Reading a designed interface: a minibinder on a STAS domain

The target, a STAS domain-containing protein from Georgenia (the sequence may be one domain of it): MARAQEAGWVSVLASETATRLVLTGELDEAVIHDLRAAVDAAARRALPTEIDARNVTFMDSSSVAALTRLAARLSTRPRLIEPPELLRFLLDVTKLDEAMDVVEQDPGFVGEPLHRKPDVTPA
The starting binder, a 76-residue minibinder: MSRREEIFEEAKEKLKEILKEYGKDGVFFSVRYNDEEETIEVEPSREPFEELLENGELDEESLEDLRELIEILYNN

No binding experiment was run: every structure and every effect described here was computed by a structure prediction model, not measured.

In the starting model, the binder met the target in three ways. Its first strand ran along target residues T57 to S61, with backbone hydrogen bonds from F29, V31 and Y33 to S61, M59 and T57. Its first helix placed F8, A11, K12 and L15 against a largely greasy patch that included F89 and V93. Its third helix brought E61 and D65 to the target's R69 as salt bridges, while L66, L69, I72 and L73 lay against small or greasy target residues, among them S61, V64, A65 and T94. Near that helix the target also offered charged residues, E29 and R36. Each variant below was compared with the current lead, meaning the best design up to that point.

The first variant carried A11L, in the middle of helix 1. It far underperformed the starting design in silico, so the start remained the current lead. A11 had rested against the target's F89; with leucine, the model gave no dependable placement of the binder, so no new contacts can be read. Leucine is greasy, as F89 is, so the likelier problem was its size.

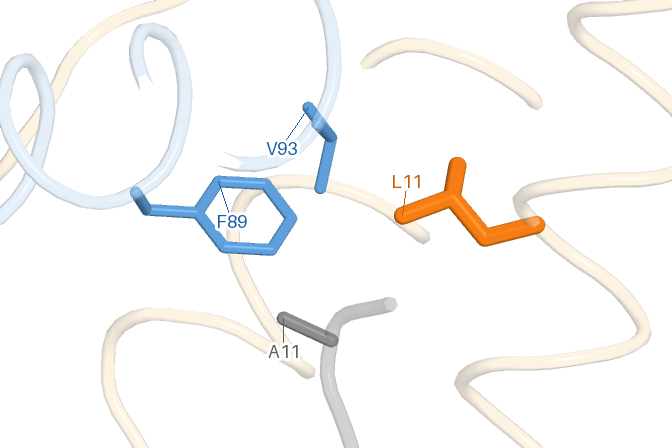
Close-up of A11L laid onto the earlier design's pose, near target residues F89 and V93, with the old side chain gray, the new one orange and the target's residues blue. In every panel, a dashed line is a polar contact in that particular model; some don't hold up in repeat predictions, and the text doesn't count them.

Next came L58V, in the loop before helix 3. Computed binding went down, and the mutation was dropped. L58 had only grazed the target's R36, and V58 only grazed S62, while the neighboring D65 gained a contact with A65. These small shifts do not really explain the drop.

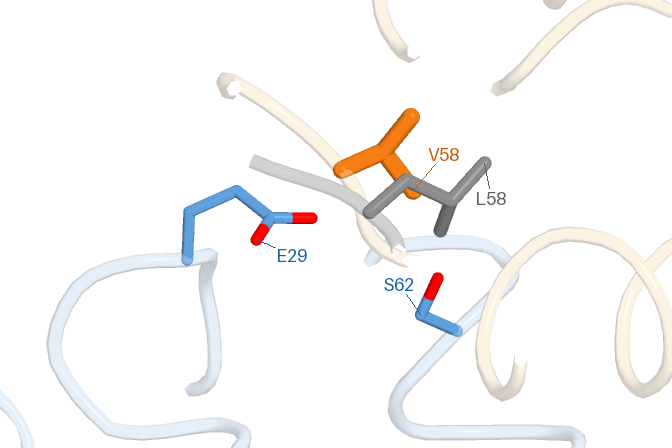
Close-up of L58V, with the old binder laid onto the new pose, near target residues E29 and S62.

The third variant returned to helix 1 with A11D. Predicted affinity fell by a large margin, and A11 was kept. Once more the model could not place the binder reliably. Aspartate is bigger than alanine and also charged, and either property could plausibly be unwelcome beside the greasy ring of the target's F89.

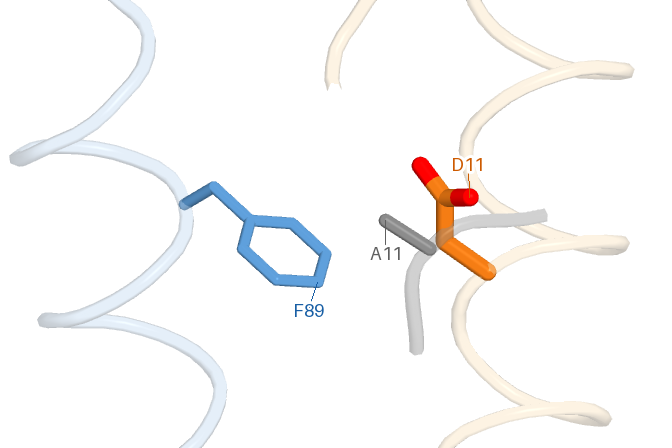
Close-up of A11D near target residue F89.

Two neighbors in strand 1 then changed together, F29L and S30E. The predicted effect was strongly negative, and neither mutation was kept. F29 had made backbone hydrogen bonds to the target's S61 and covered it with its ring; S30 had sat against F58 and D60. The variant had no trustworthy pose. E30 would probably have brought a negative charge close to D60, also negative, but the pair cannot be separated, so neither mutation can be blamed alone.

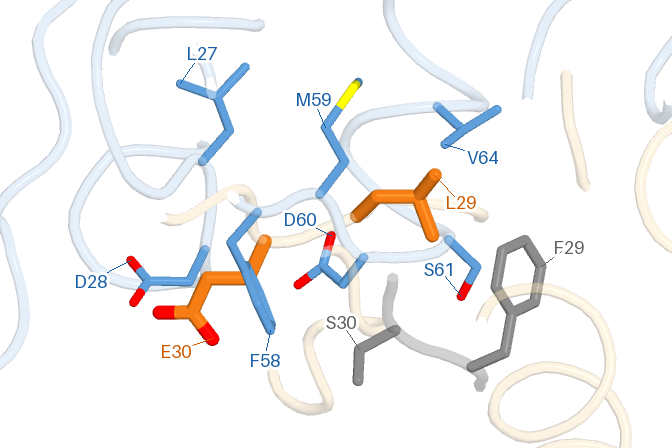
Close-up of F29L and S30E laid onto the earlier design's pose, near target residues L27, D28, F58, M59, D60, S61 and V64.

L15S, further along helix 1, was tried next. It underperformed the current lead by a wide margin in silico and was discarded. L15 had lain against the target's V93, one greasy side chain on another. Serine is small and polar, so it probably could not replace that contact, and the model again lost a dependable pose.

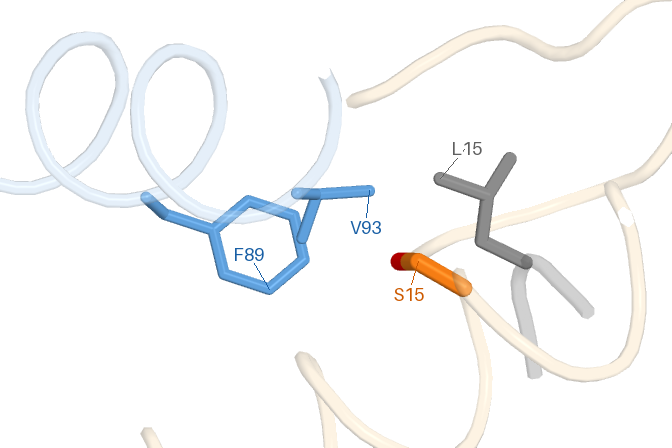
Close-up of L15S near target residues F89 and V93.

In helix 3, L66T followed. This variant outperformed the start in silico and became the current lead, so T66 was carried forward. L66 had touched the target's S61 and A65; T66 touched S61 and S62 instead. A smaller, partly polar side chain may simply suit a pair of serines better. The surroundings moved as well: D65 added a salt bridge with R36, and Y33 reached L86, while E57 came near the like-charged E29.

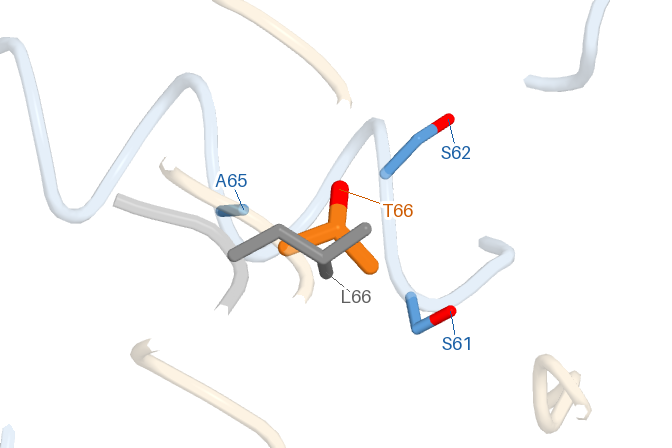
Close-up of L66T near target residues S61, S62 and A65.

E61D shortened an acidic side chain in helix 3 while keeping its charge. Computed binding was essentially unchanged, and E61 stayed. In the current lead, E61 formed a salt bridge with the target's R36; D61 hardly reached that arginine. Since the loss cost so little, this salt bridge was probably not decisive on its own.

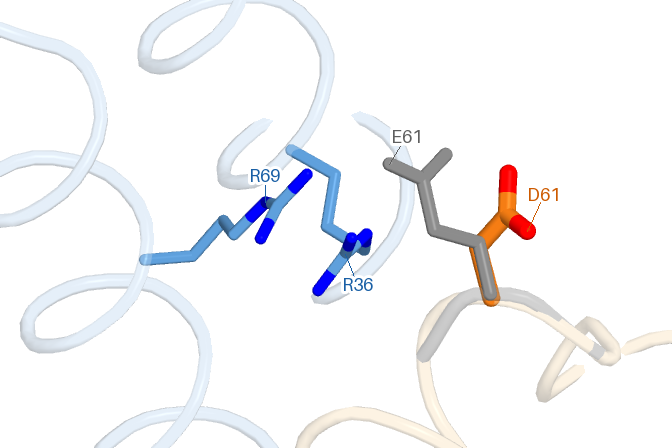
Close-up of E61D near target residues R36 and R69.

Position 11 came up again, this time as A11G. Predicted affinity rose, and G11 joined T66 in the current lead. Glycine has no side chain beyond a hydrogen, and it only grazed the target's F89 where alanine had rested against it. Set beside the leucine and aspartate variants, this suggests that space is tight here. Elsewhere V31 gained a contact with L90, although Y33 lost its backbone hydrogen bond with T57.

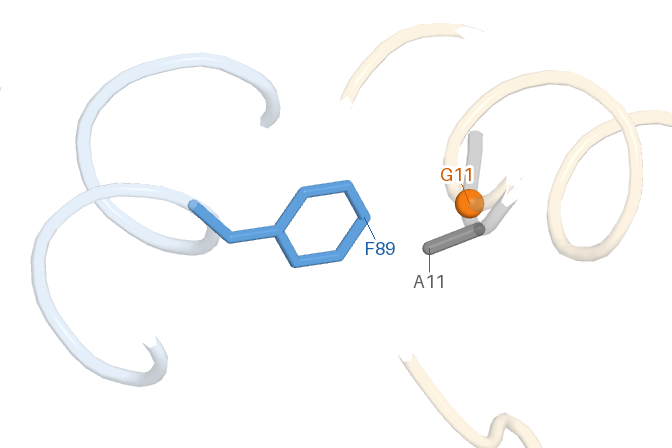
Close-up of A11G near target residue F89.

D65R reversed a charge in helix 3. The variant underperformed heavily in silico, and D65 was retained. D65 had made salt bridges with the target's R36 and R69; R65 kept only a contact with A65, and E61 lost its own salt bridge with R36. A positive side chain facing two arginines would be expected to repel them.

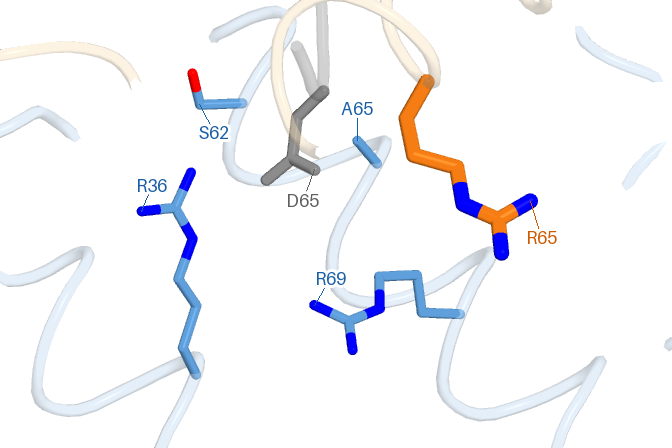
Close-up of D65R near target residues R36, S62, A65 and R69.

The next variant paired E13K in helix 1 with F28H in the loop leading into strand 1. Computed binding went up, and both mutations entered the current lead. Residue 13 had no lasting contact with the target before or after. F28 had lain against the target's E29 and D60; H28 stayed against D60 and added hydrogen bonds with D60 and S61. A polar ring probably fits these polar neighbors better than a greasy one, but the two mutations were never tested apart, so the gain cannot be assigned to either.

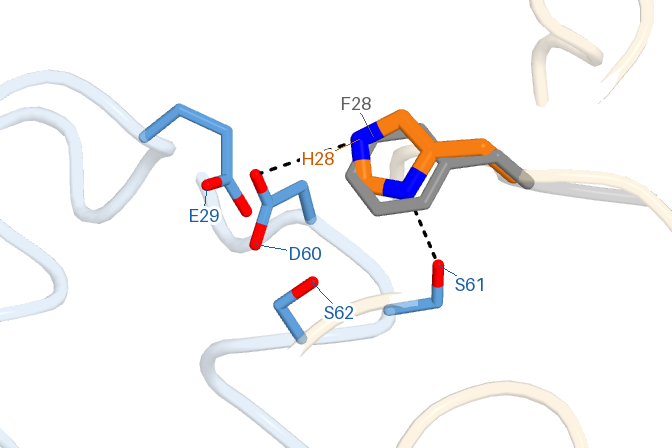
Close-up of F28H near target residues E29, D60, S61 and S62.

D59E and S62D were then introduced together, the first in the loop before helix 3 and the second at that helix's start. The predicted effect was strongly negative, and neither was kept. D59 had formed a salt bridge with the target's R36 despite sitting close to the like-charged E29; E59 held no lasting contact. S62 had hydrogen-bonded with both E29 and R36, whereas D62 kept only R36, now through a salt bridge. The added negative charge near E29 may have hurt, but this pair alone cannot show which mutation mattered.

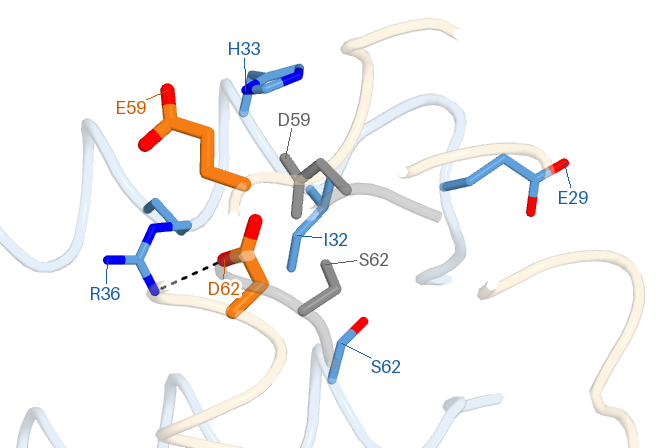
Close-up of S62D and D59E near target residues E29, I32, H33, R36 and S62.

S62D was next made by itself, with D59 left in place. Predicted affinity again fell far below that of the current lead, and S62 stayed. The target contacts of residue 62 changed as before: the hydrogen bond with E29 went, and a salt bridge with R36 appeared. So S62D is enough to cause a large predicted loss, and gaining a salt bridge did not make up for it, perhaps because aspartate and E29 are both negative.

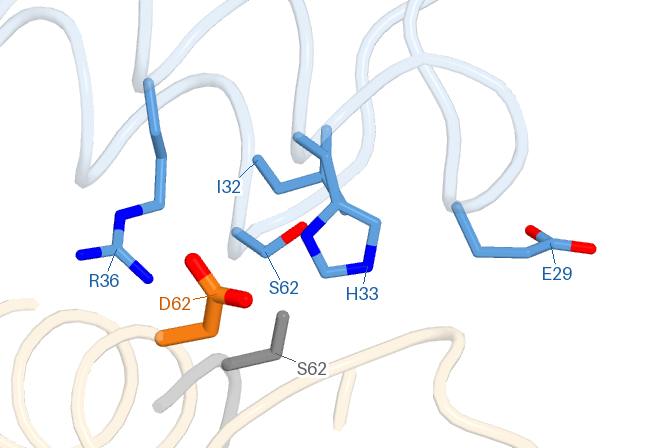
Close-up of S62D near target residues E29, I32, H33, R36 and S62.

L15T revisited the helix 1 leucine. It underperformed in silico, plainly though not drastically, and L15 was kept. The leucine's contact with the target's V93 gave way to a faint touch on F89. Threonine is smaller and more polar than leucine, so the greasy contact was probably weakened, in line with the serine variant.

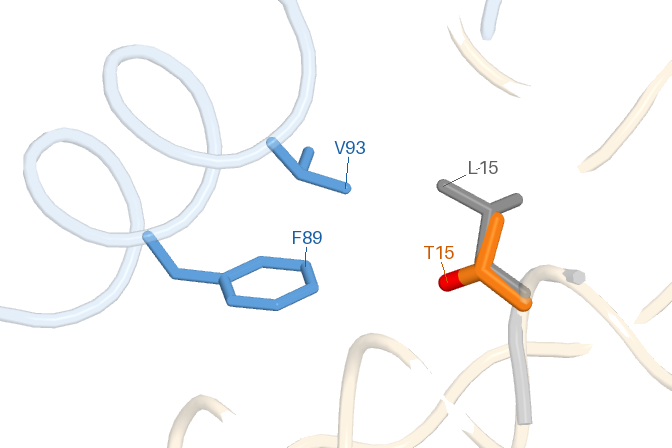
Close-up of L15T near target residues F89 and V93.

L19M changed a residue one helical turn further on. Computed binding went down, and the mutation was not adopted. Neither L19 nor M19 made a lasting contact with the target, so the interface offers no explanation.

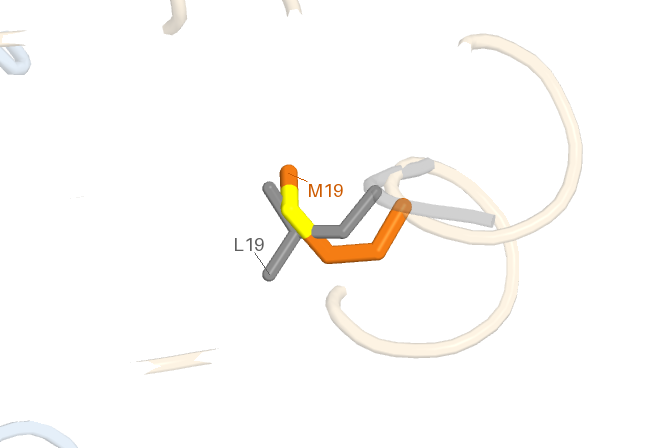
Close-up of L19M, with no target residue close enough to be drawn.

At strand 1, S30F swapped a small polar side chain for a large aromatic one. The predicted effect was close to nil, and S30 stayed. Both residues lay against the target's F58 and D60. The extra aromatic surface brought no visible benefit, which suggests that this position tolerates size without rewarding it.

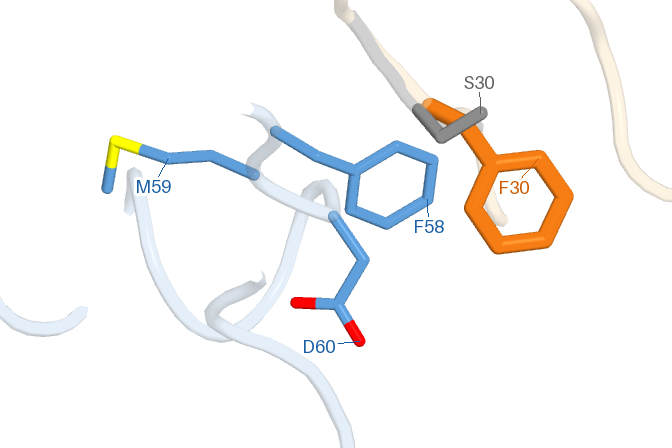
Close-up of S30F near target residues F58, M59 and D60.

F8L, near the start of helix 1, replaced an aromatic side chain with a smaller greasy one. Predicted affinity held level, and F8 was retained. F8 had touched the target's R88 and F89; L8 kept F89 only, while the binder's R4 moved against R88 and L15 gained F89. Keeping a greasy side chain on F89 may be what matters most here.

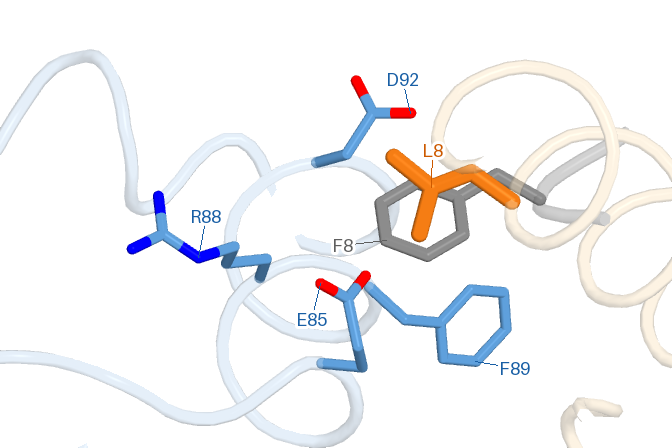
Close-up of F8L near target residues E85, R88, F89 and D92.

S62Y put a bulky aromatic at the start of helix 3. The variant fell far short of the current lead in silico, and S62 was kept. Serine's hydrogen bonds with the target's E29 and R36 disappeared; Y62 lay against R36 and A66 instead, and E61 lost its salt bridge with R36. Tyrosine's bulk probably disturbed the neighboring contacts.

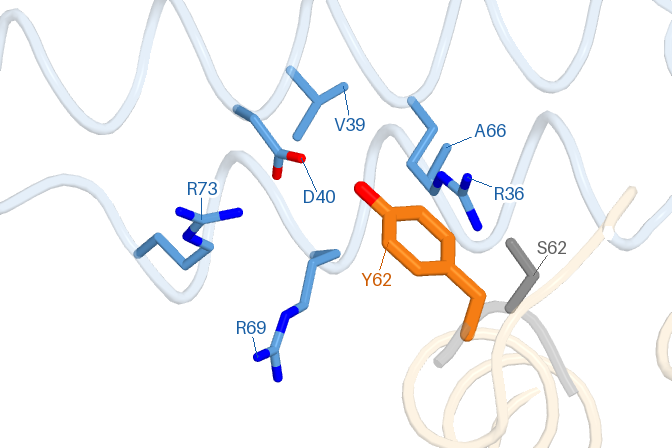
Close-up of S62Y, with the old binder laid onto the new pose, near target residues R36, V39, D40, A66, R69 and R73.

Finally, D59H altered the loop before helix 3. Computed binding barely moved, and D59 remained. The salt bridge with the target's R36 was lost, but H59 formed hydrogen bonds with E29 and H33. Those new bonds, and the removal of a negative charge near E29, may have offset the loss.

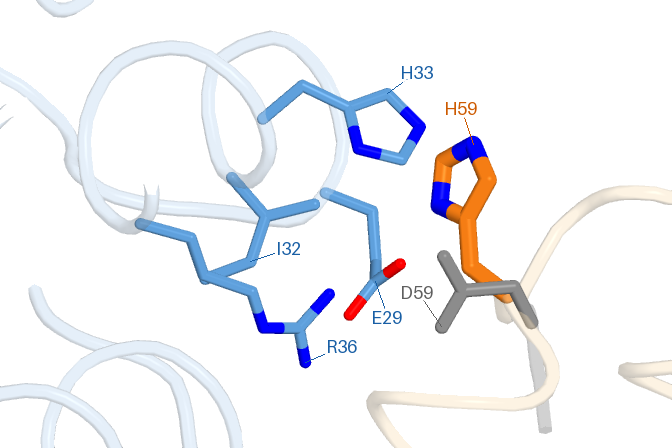
Close-up of D59H near target residues E29, I32, H33 and R36.

The overall best design was therefore the start plus L66T, A11G, E13K and F28H, and it far outperformed the start in silico: MSRREEIFEEGKKKLKEILKEYGKDGVHFSVRYNDEEETIEVEPSREPFEELLENGELDEESLEDTRELIEILYNN

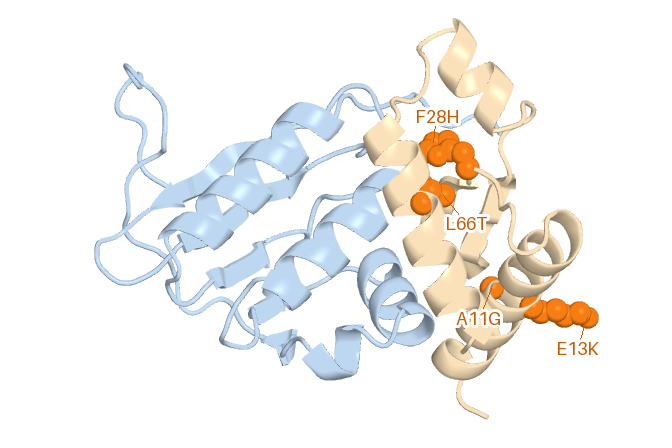
The whole final complex, target pale blue and binder pale orange, with the side chains that differ from the start as orange spheres.

For this target, the predictions favor a binder that meets three kinds of surface. Against the target's F89 and V93, helix 1 needs greasy side chains at positions 8 and 15: leucine served as well as phenylalanine at 8, while serine and threonine both lost ground at 15. Between them, position 11 should stay very small, with glycine preferred over alanine, and leucine or aspartate best avoided.

Along T57 to S61, the predictions favor keeping strand 1's backbone pairing. Position 30 accepted serine or phenylalanine; the glutamate variant failed, though only alongside F29L. Histidine at 28 looks promising next to D60 and S61, with the doubt that E13K came with it.

Around E29, R36 and R69, helix 3 needs matched charge and modest size. Position 65 should be acidic, not basic, to face the arginines. Position 62 favors serine, which bonds with both E29 and R36; aspartate and tyrosine each cost a great deal. Threonine at 66 suits the nearby serines. Positions 59 and 61 are more forgiving, since D59H and E61D changed little. The broader lesson is that one new salt bridge does not guarantee a better design: the predictions favor side chains that suit all their neighbors at once.